# A Strand and Helix Surface on a YbgC/FadM Family Thioesterase

The binder covers a surface made of two neighbouring elements of the target, a helix and an exposed strand, with a few residues from other strands at the margin. The target is a YbgC/FadM family acyl-CoA thioesterase from Gammaproteobacteria, and the binder is a 64-residue minibinder. All structures and binding outcomes described here are computed predictions; none has been measured.

Target sequence: MAMTSSSISTYLNNQPGNPMTANNANTNPTSSFNYRVYYEHTDSGGVVYHSRYLNFFERGRTDWLRERNIIQSDLQQDHNIVYAVTLANLSFKKPARMDDALTVTCQMTKIKRASVEFYQEMYNQHKVLLATVYIKAACLKADTFTVMALPKQLKEDLIK

Starting binder sequence: SGELEITIEMPVNDPNFRQQQPAFRIAVAGGAEEALRALEETYAARPTEFTRQFIEVLRRYLAH

Predicted starting complex, target first:
């Protein structure tokens, strides 16, 4: 079963297929980042908790932004801007384990007036695909949490 | 397949949207336990079906 049924799936739906691969060729560049699994990420048997995969993916998005000179703490502190994830679609394919050298990819798949979308993959040191995530993130005013348009400079930095 | 797939989507029209954003951001950054505590407070202050479902999804996620 790819998704829990019934009452909890109405908003947290198990959608078949990431639409990114269905209708569109994606030519945007993909960045890759390396992270090692440590025991803090794992259960007693050295298997990474599913909740910890989000840490690695989030680091990947943070590092992707840094490559473009976008520092999220500066955006919030100096410009009253935050990115808020409004959708995360995760697919877990194989376990990550203690001492794995993970490669986390990050590719921006769409940019809109007030939002961005990402596709990310996680591989182990043997180039085995362990997990994927599709992310939608909205641009918000940090003080009010209201949607705002991506400022021109930030939009230009995202597309570099 | 044996893969597990989880989708979390926060509707912008949910009455708790603003209050849930910090917890959702924390959850997708890997702080699901901290996010769960924040959502429980949000639910206690203003119960909505979406917040209840989000709490249940996080509890199941943490059990893995």
């Amino acid at each position: 079963m790819a998704m829990t049924s019934s009452s909890i799936s109405t908003y947290l739906n198990n959608q078949p297929g990431n639409p990114m691969t269905a209708n569109n060729a994606n030519t945007n560049p993909t960045s890759s980042f390396n992270y090692r699994v440590y025991y803090e990420h794992t259960d007693s048997g050295g298997v990474v908790y599913h909740s910890r995969y989000l840490n690695f993916f989030e680091r990947g998005r943070t590092d992707w932004l840094r490559e473009r000179n976008i520092i999220q703490s500066d955006l919030q502190q100096d410009h009253n801007i935050v990115y808020a994830v409004t959708l995360a679609n995760l697919s877990f394919k194989k376990p990550a384990r203690m001492d794995d050298a993970l490669t986390v990819t990050c590719q921006m798949t769409k940019i809109k007036r007030a939002s961005v979308e990402f596709y990310q993959e996680m591989y182990n040191q043997h180039k085995v695909l362990l997990a994927t995530v599709y992310i939608k993130a909205a641009c918000l005013k940090a003080d009010t949490f209201t949607v705002m348009a991506l400022p021109k400079q930030l939009k230009e930095d995202l597309i570099k | 397949s044996g893969e597990l797939e989880i989708t979390i989507e926060m509707p912008v029209n949910d009455p708790n949207f603003r209050q849930q954003q910090p917890a959702f951001r924390i959850a997708v950054a890997g702080g699901a336990e901290e996010a769960l505590r924040a959502l429980e407070e949000t639910y206690a202050a203003r119960p909505t079906e979406f917040t209840r479902q989000f709490i249940e999804v996080l509890r199941r996620y943490l059990a893995h």

On the target, the helix contributes His50 through Leu54, with Asn55 and Glu58 further along. The strand runs from Ala84 to Phe92, followed by Lys93 in a loop. Ala138, Leu140, Phe145 and Val147 complete the site from other strands. Much of this surface is greasy, but the strand also has backbone groups available for hydrogen bonding, and His50 and Lys93 add polar character. The starting binder has no confidently predicted placement on it. Each trial below is compared with the incumbent, the best design so far.

## Trial 1: Phe54Ile

Phe54 lies in the binder's third helix. Without a confident placement for the starting design, no target contact can be assigned to it. The change swaps an aromatic ring for a smaller, branched aliphatic side chain.

In terms of binding, Phe54Ile is a predicted step backward from the incumbent, which stays as it was. The variant has no confident placement either, so contacts cannot explain the result.

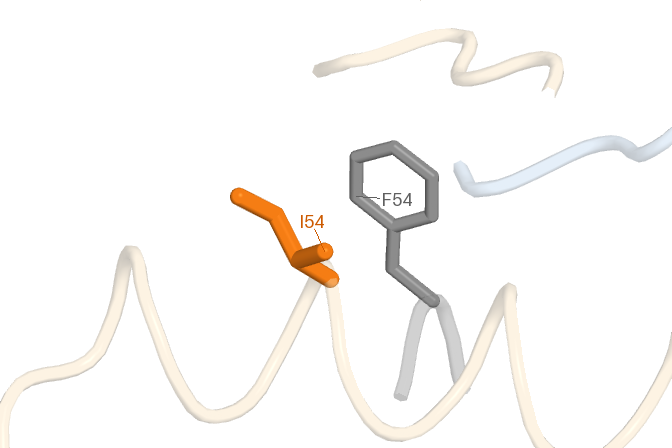
Close-up of Phe54Ile, with the old side chain gray and the new one orange; no target residue is close enough to be drawn. Only one of the repeated predictions is pictured each time, with dashes for its possible hydrogen bonds; the description keeps to bonds found in a majority of the models.

## Trial 2: Gln20Met

Gln20 sits in the binder's first helix, again with no contact that can be assigned. Methionine is similar in length but replaces a polar amide with a greasy thioether.

Introduced into this binder, Gln20Met is a predicted improvement for binding, and it is carried forward. Met20 nevertheless has no lasting contact with the target, so any benefit is probably indirect, and the contacts do not show how it arises.

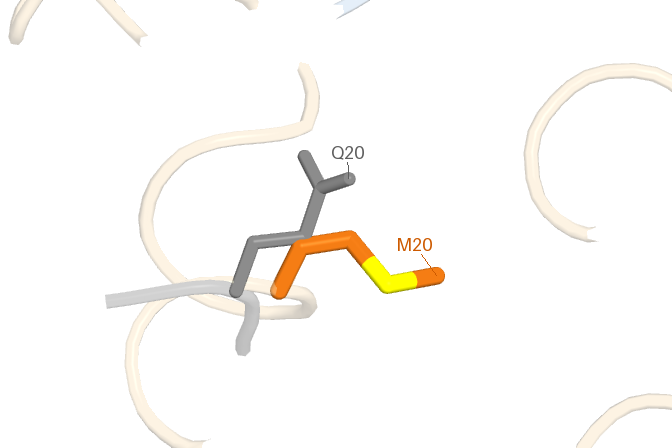
Close-up of Gln20Met; no target residue is close enough to be drawn.

## Trial 3: Ile8Ser

Ile8 belongs to the binder's first strand, where its backbone hydrogen-bonds with the backbone of the target's Ala88. The change puts a small, polar side chain in place of a greasy one.

Once Ile8Ser is in the sequence, affinity is predicted to be far lower, and the change is dropped. The confident placement disappears as well. A likely reason is that serine gives up the hydrophobic bulk that suits this greasy stretch of the target.

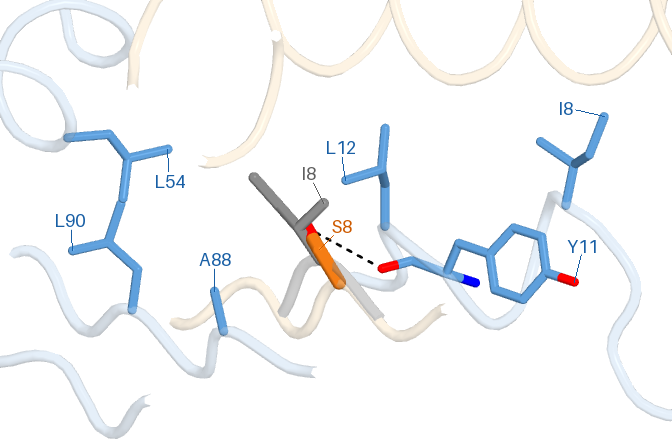
Close-up of Ile8Ser, with target residues including Leu54, Ala88 and Leu90.

## Trial 4: Leu4Tyr with Gln19Glu

Leu4, near the start of the first strand, lies against the target's Phe92 and shares a backbone-to-backbone hydrogen bond with it. Gln19, in the first helix, has no steady contact. The pair brings in an aromatic ring with a hydroxyl at position 4 and a negative charge at position 19.

Flag on Leu4Tyr with Gln19Glu: possible affinity gain, by prediction. Both changes join the incumbent. Tyr4 keeps the same two contacts with Phe92, and Glu19 still has none. An aromatic side chain may suit Phe92 better, but this trial cannot divide the credit between the two changes.

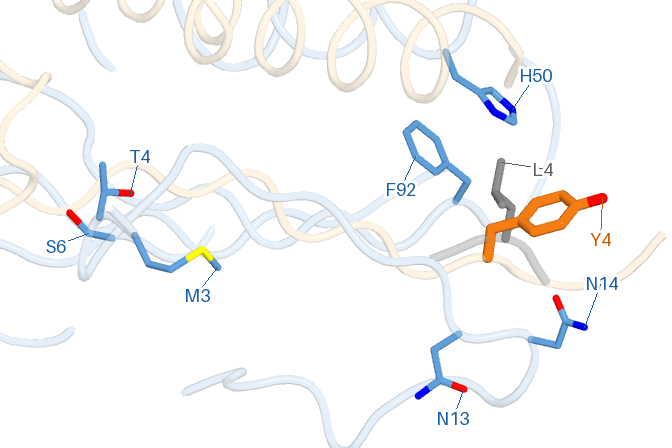
Close-up of Leu4Tyr, with target residues including His50 and Phe92.

## Trial 5: Tyr4Met

Tyr4 now holds the place beside Phe92, with its backbone hydrogen bond intact. Methionine would keep a long, greasy side chain there but remove the ring and hydroxyl.

In terms of binding, Tyr4Met is a predicted step backward from the incumbent, so Tyr4 stays. Yet Met4 keeps both contacts with Phe92 and adds others with Leu12 and His50 of the target, while the binder's Gln21 gains one with Ala84. The number of contacts therefore does not explain the loss; the missing aromatic ring may.

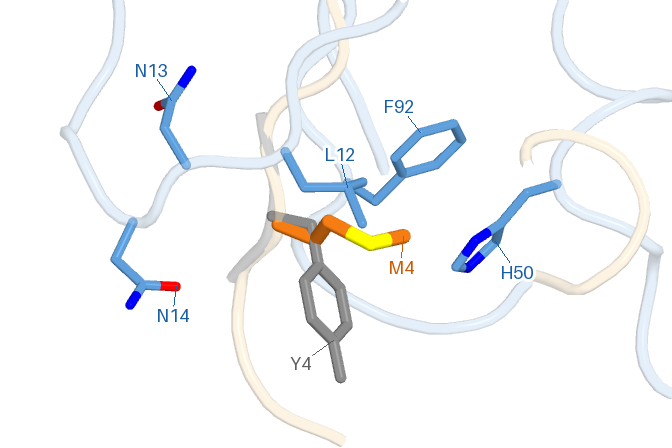
Close-up of Tyr4Met, with target residues including Leu12, His50 and Phe92.

## Trial 6: Glu5Ala with Phe54Met

Glu5, in the first strand, forms a backbone-to-backbone hydrogen bond with the target's Asn13. Phe54, in the third helix, can now be seen resting on the target's Ile8. One change trims a charged side chain to a methyl group; the other trades an aromatic ring for a flexible thioether.

Introduced into this binder, the pair is a predicted setback for binding, and neither change is kept. Ala5 loses the hydrogen bond and makes only slight contacts, while Met54 keeps Ile8 and also reaches the target's Met3. Elsewhere, Phe24 leaves Thr86 and Tyr61 leaves Leu90. These losses fit a weaker interface, but they cannot be assigned to one change.

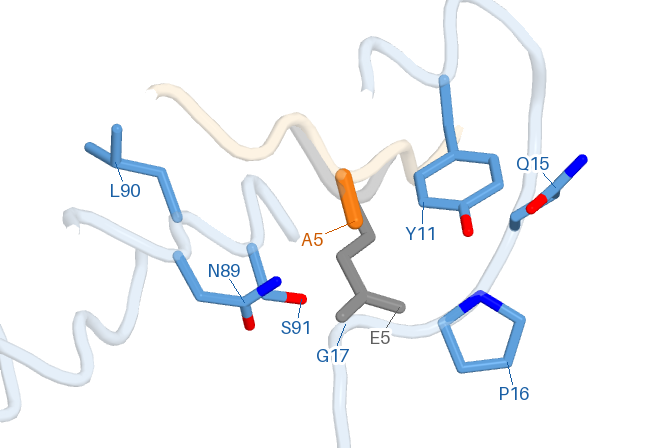
Close-up of Glu5Ala, with target residues including Tyr11, Asn89, Leu90 and Ser91.

## Trial 7: Glu3Lys with Asp14Glu

Glu3, in the loop before the first strand, touches the target's Pro16 and forms a salt bridge with Lys93. Asp14, in another loop, hydrogen-bonds to Ser6 and to the backbone of Ser7. The first change reverses a charge; the second lengthens an acidic side chain.

Once Glu3Lys and Asp14Glu are in the sequence, affinity is predicted to be lower, and both are dropped. Lys3 and Glu14 are left with only slight contacts, and the backbone hydrogen bond from Gly30 to the target's Arg52 is lost. Placing one lysine near another is probably unfavourable, though Asp14Glu may share the blame.

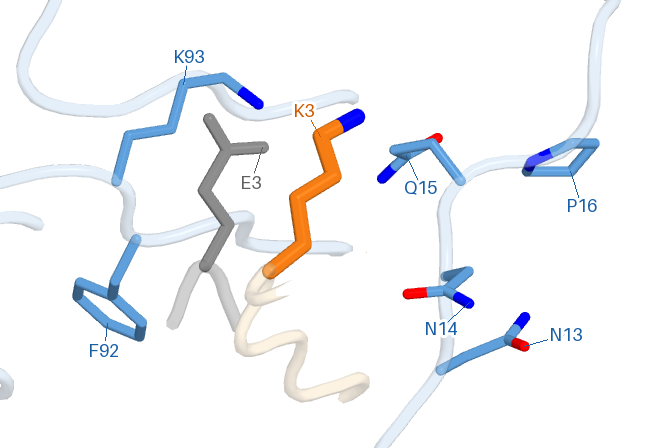
Close-up of Glu3Lys, with target residues including Pro16, Phe92 and Lys93.

## Trial 8: Pro22Glu

Pro22 lies within the first helix and rests on the target's Phe145. Glutamate would exchange this rigid, greasy residue for a flexible, charged one.

Flag on Pro22Glu: possible affinity gain, and a large one, by prediction. It becomes part of the incumbent. Glu22 itself has no steady contact, but the whole pose shifts. Ile6 now meets Leu90, Met10 meets Val85 and Phe17 meets Phe145, while Thr7 leaves Leu87, Phe24 leaves Thr86 and Val28 leaves Val85. Since proline fits poorly inside a helix, the benefit may come through the binder's own shape rather than from a direct contact.

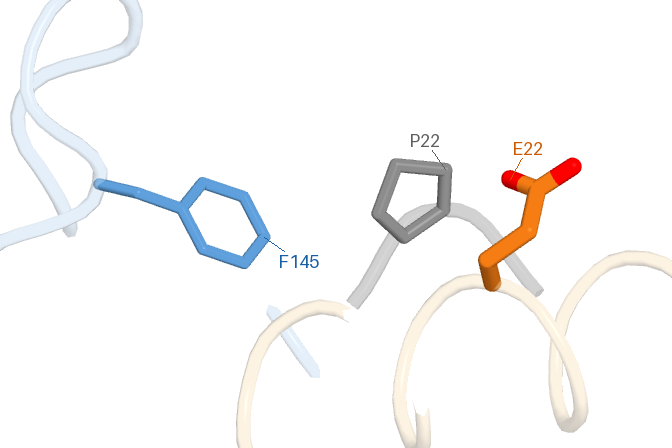
Close-up of Pro22Glu, with the target's Phe145.

## Trial 9: Ile6Val

Ile6, in the first strand, pairs backbone-to-backbone with Leu90, and its side chain lies against Leu90 and Phe92. Valine is the same kind of side chain, one carbon smaller.

In terms of binding, Ile6Val is predicted to be neither a gain nor a loss relative to the incumbent, which keeps Ile6. Val6 retains the hydrogen bond and the contact with Leu90 but no longer reaches Phe92. Tyr61 also loses its contacts with His50 and Ser51. The retained greasy character may explain why so little changes overall.

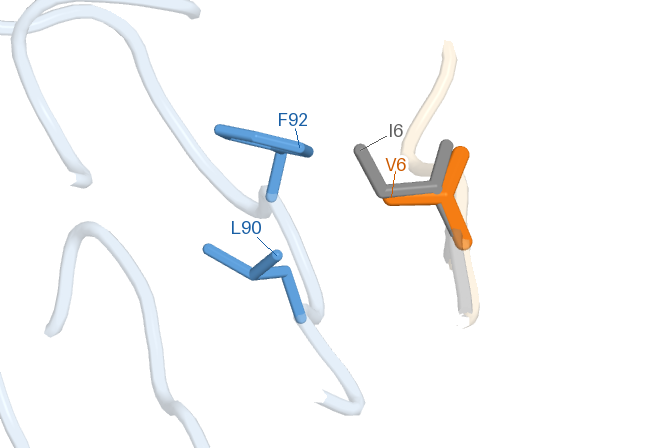
Close-up of Ile6Val, with the target's Leu90 and Phe92.

## Trial 10: Ile6Leu

The same isoleucine, with the same contacts to Leu90 and Phe92, is now replaced by leucine, which has equal bulk but different branching.

Introduced into this binder, Ile6Leu is a neutral change for binding, by prediction, and is not carried forward. Leu6 keeps the backbone hydrogen bond with Leu90, and its side chain rests on Phe92 alone. Similar size and greasiness probably account for the tie.

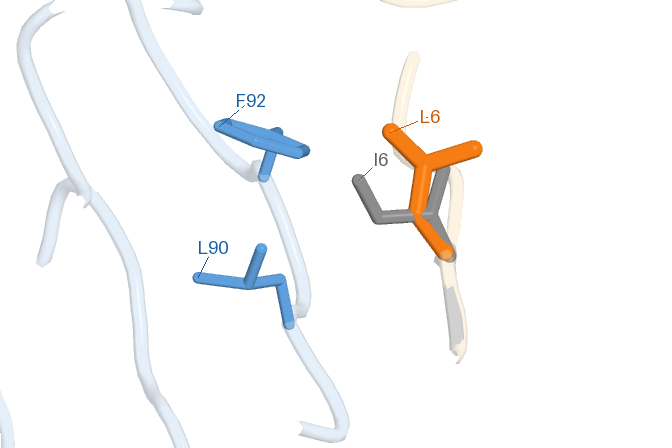
Close-up of Ile6Leu, with the target's Leu90 and Phe92.

## Trial 11: Gln21Trp with Ala29Pro

Gln21, in the first helix, hydrogen-bonds through its side chain to the backbone of Val85 and lies against Phe145. Ala29, near that helix's end, makes slight contact with Arg52 and Asn55. The pair introduces a large aromatic side chain and a rigid proline.

Once Gln21Trp and Ala29Pro are in the sequence, affinity is predicted to be lower, and Gln21 and Ala29 remain. Trp21 touches Ala84 and Phe145 but loses the hydrogen bond to Val85. Pro29 gains a backbone hydrogen bond to Arg52, while Val28 loses its own to Asn55 and Tyr61 loses its hold on His50. The lost hydrogen bonds may outweigh the added surface, but the two changes are not separated.

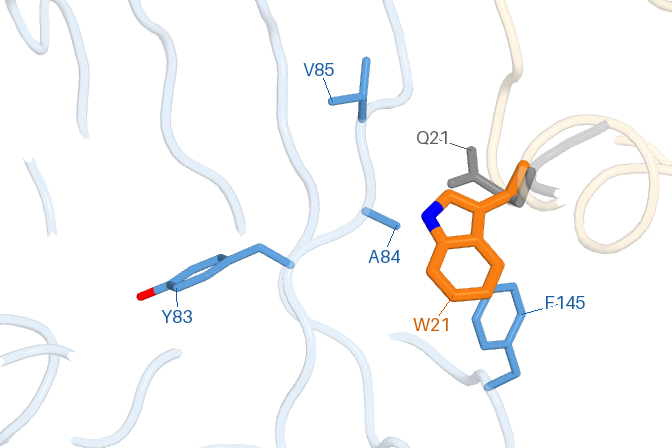
Close-up of Gln21Trp, with target residues including Ala84, Val85 and Phe145.

## Trial 12: Glu3Met

In the incumbent, Glu3 lies against Lys93. Methionine would remove its negative charge while keeping a side chain of comparable length.

Flag on Glu3Met: possible no-op for affinity, by prediction. The incumbent stands. Met3 still rests on Lys93, which suggests that an uncharged, flexible chain can cover this lysine about as well.

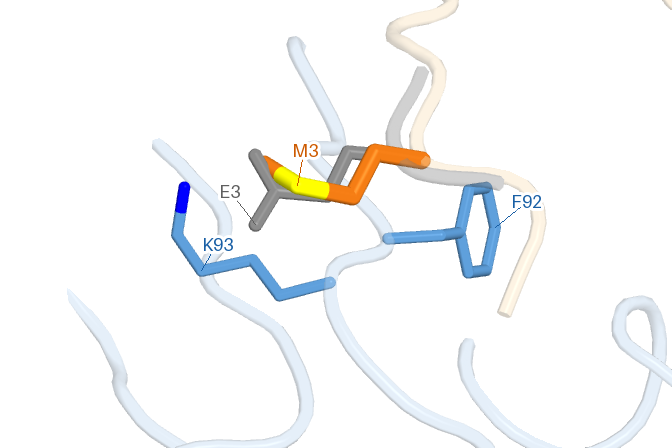
Close-up of Glu3Met, with the target's Phe92 and Lys93.

## Trial 13: Ile8Phe

Ile8 still pairs backbone-to-backbone with Ala88. Phenylalanine would enlarge the side chain while keeping it hydrophobic.

In terms of binding, Ile8Phe is predicted to be level with the incumbent, and Ile8 stays. Phe8 preserves the backbone hydrogen bond and lies against Leu54, Ala88 and Leu90, while Gln21 gains contact with Ala84. The extra contacts bring no predicted benefit, though the site evidently tolerates a larger greasy group.

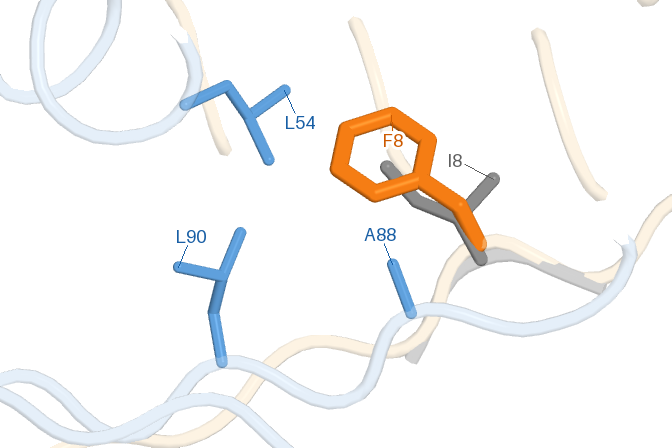
Close-up of Ile8Phe, with the target's Leu54, Ala88 and Leu90.

## Trial 14: Tyr4Leu

Since the pose shifted, Tyr4 hydrogen-bonds to His50 and lies against both His50 and Phe92, in addition to its backbone pairing with Phe92. Leucine would remove both the ring and the hydroxyl.

Introduced into this binder, Tyr4Leu is a large setback for binding, by prediction, and it is rejected. Leu4 keeps Phe92 but loses His50. The pose shifts again, costing Ile6 its side-chain contact with Leu90 and Tyr61 its hydrogen bonds to the backbone of His50 and Ser51. Leucine is greasy enough for Phe92, but it cannot replace tyrosine's polar contact with His50, which is a likely part of the loss.

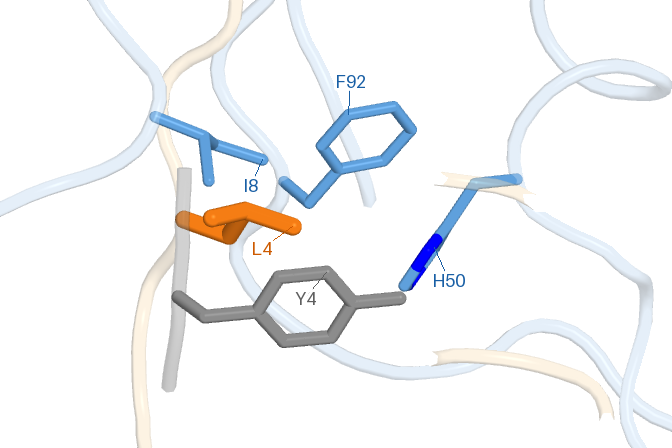
Close-up of Tyr4Leu, with target residues including His50 and Phe92.

## Trial 15: Tyr61Gln

Tyr61, in the third helix, hydrogen-bonds to the backbone of His50 and Ser51 and lies against His50, Ser51, Leu54 and Phe92. Glutamine would keep some polarity but lose the ring.

Once Tyr61Gln is in the sequence, affinity is predicted to be unchanged, and Tyr61 is retained. Gln61 touches only His50, while the backbone of Ile6 gains a hydrogen bond to Asn89. Despite its many contacts, the tyrosine appears replaceable, perhaps because the rest of the interface compensates.

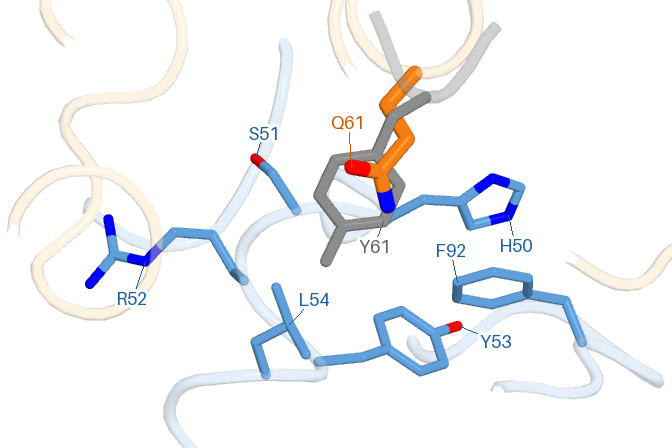
Close-up of Tyr61Gln, with target residues including His50, Ser51, Leu54 and Phe92.

## Trial 16: Ile6Leu with Gly30Trp

Ile6 holds Leu90 and Phe92 as before, and Gly30, in the loop after the first helix, makes only slight contact with Arg52. This trial combines the leucine of Trial 10 with the largest natural side chain in place of the smallest.

Flag on Ile6Leu with Gly30Trp: possible affinity loss, and a large one, by prediction. Neither change is kept. Leu6 holds only its backbone hydrogen bond with Leu90, Trp30 still has just a slight contact with Arg52, the pose shifts and His64 leaves His50. Because Ile6Leu alone is predicted to be neutral, suspicion falls on the bulky tryptophan or on the combination.

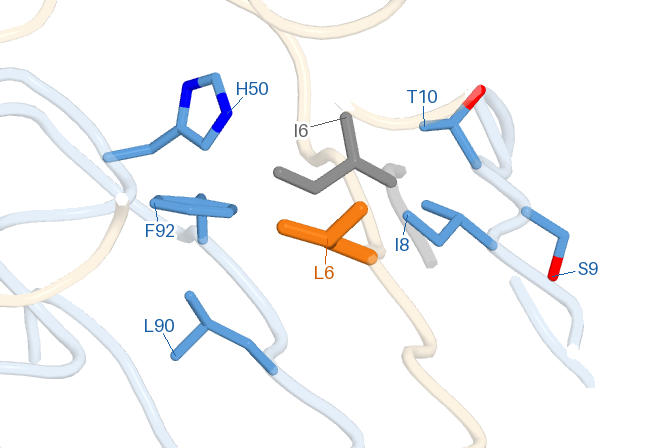
Close-up of Ile6Leu from the paired change, with target residues including His50, Leu90 and Phe92.

## Trial 17: Ala32His

Ala32, in the second helix, makes slight contact with Ser51. Histidine would add a ring able to hydrogen-bond.

In terms of binding, Ala32His is predicted to be neither better nor worse than the incumbent, which is left unchanged. His32 lies against Tyr49 and hydrogen-bonds to Ser51, and several neighbours gain contacts. However, Val28 loses its backbone hydrogen bond to Asn55 and its contact with Glu58, and Tyr61 loses its hydrogen bond to the backbone of His50. The gains and losses may simply offset each other.

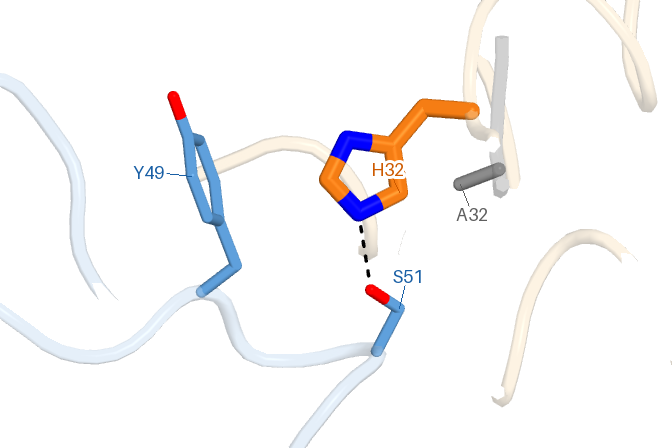
Close-up of Ala32His, with the target's Tyr49 and Ser51.

## Trial 18: Gly2Arg with Gln53Arg

Gly2, in the loop at the binder's start, makes slight contact with Phe92, and Gln53, in the third helix, has no steady contact. Both would become long, positively charged side chains.

Introduced into this binder, the pair is a neutral change for binding, by prediction, and is not adopted. Arg2 still makes only slight contact with Phe92, and Arg53 has none. With so little contact, the added charges probably have little to act on.

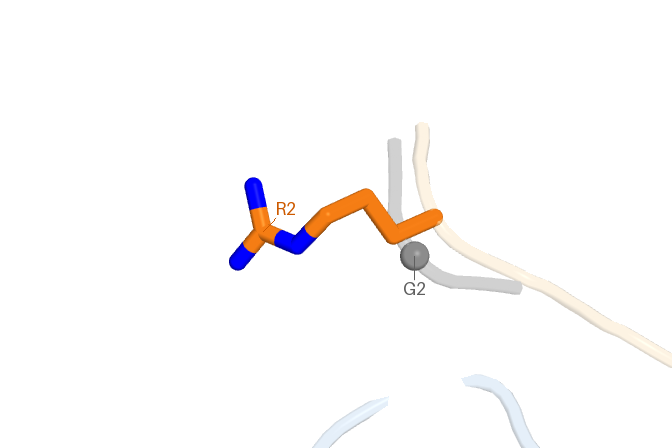
Close-up of Gly2Arg; no target residue is close enough to be drawn.

## The final design

The best design overall is the incumbent established in Trial 8. It carries Leu4Tyr, Gln19Glu, Gln20Met and Pro22Glu, is predicted to bind far better than the starting design, and has a confidently predicted interface.

Final binder sequence: SGEYEITIEMPVNDPNFREMQEAFRIAVAGGAEEALRALEETYAARPTEFTRQFIEVLRRYLAH

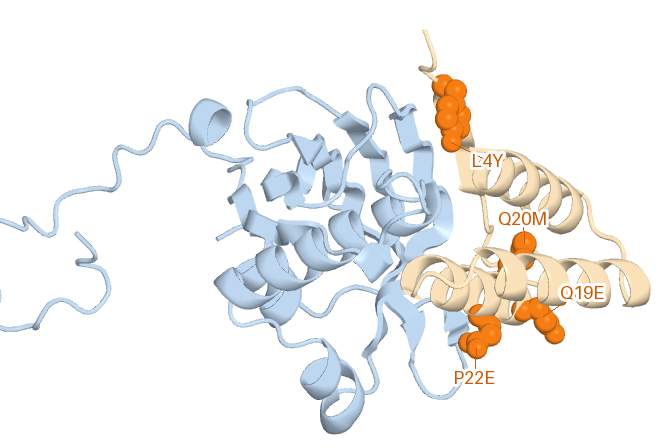
The whole final complex, with the target pale blue, the binder pale orange, and the side chains that differ from the start shown as orange spheres.

## What this target wants from a binder

The predictions favor a binder strand that pairs with the target's strand through Tyr4, Ile6, Ile8 and Met10, matched to Phe92, Leu90, Ala88 and Thr86. Position 4 is the most demanding: tyrosine outperforms both methionine and leucine, and its ring and hydroxyl can serve Phe92 and His50 together. Position 6 needs a greasy, branched side chain, but isoleucine, valine and leucine are about equal. Position 8 also needs hydrophobic character; phenylalanine is tolerated, whereas serine is predicted to be very costly.

The first helix covers the other side of the site. Phe17 meets Leu140 and Phe145, Phe24 meets Leu54, Val85 and Ala88, and Val28 meets Leu54 and Glu58. Gln21 adds a hydrogen bond to the backbone of Val85, and the trial that replaces it with tryptophan fares worse, though Ala29Pro comes with it. At position 22, glutamate is strongly favored over proline even without a steady contact of its own.

Near Lys93, glutamate or methionine at position 3 serves about equally well, while lysine is best avoided, with the caution that it was tried only alongside Asp14Glu. Tyr61 makes many contacts, yet glutamine is predicted to do as well. Phe54 is better left alone: isoleucine is worse, and so is methionine, although the latter was tried together with Glu5Ala. Tryptophan at Gly30 also looks risky, but it was tested only with Ile6Leu.

More broadly, the predictions favor preserving the strand pairing and the overall pose over adding contacts one at a time. Several changes gain contacts without any predicted gain in affinity, and the largest predicted improvement comes from a residue that has no steady contact at all.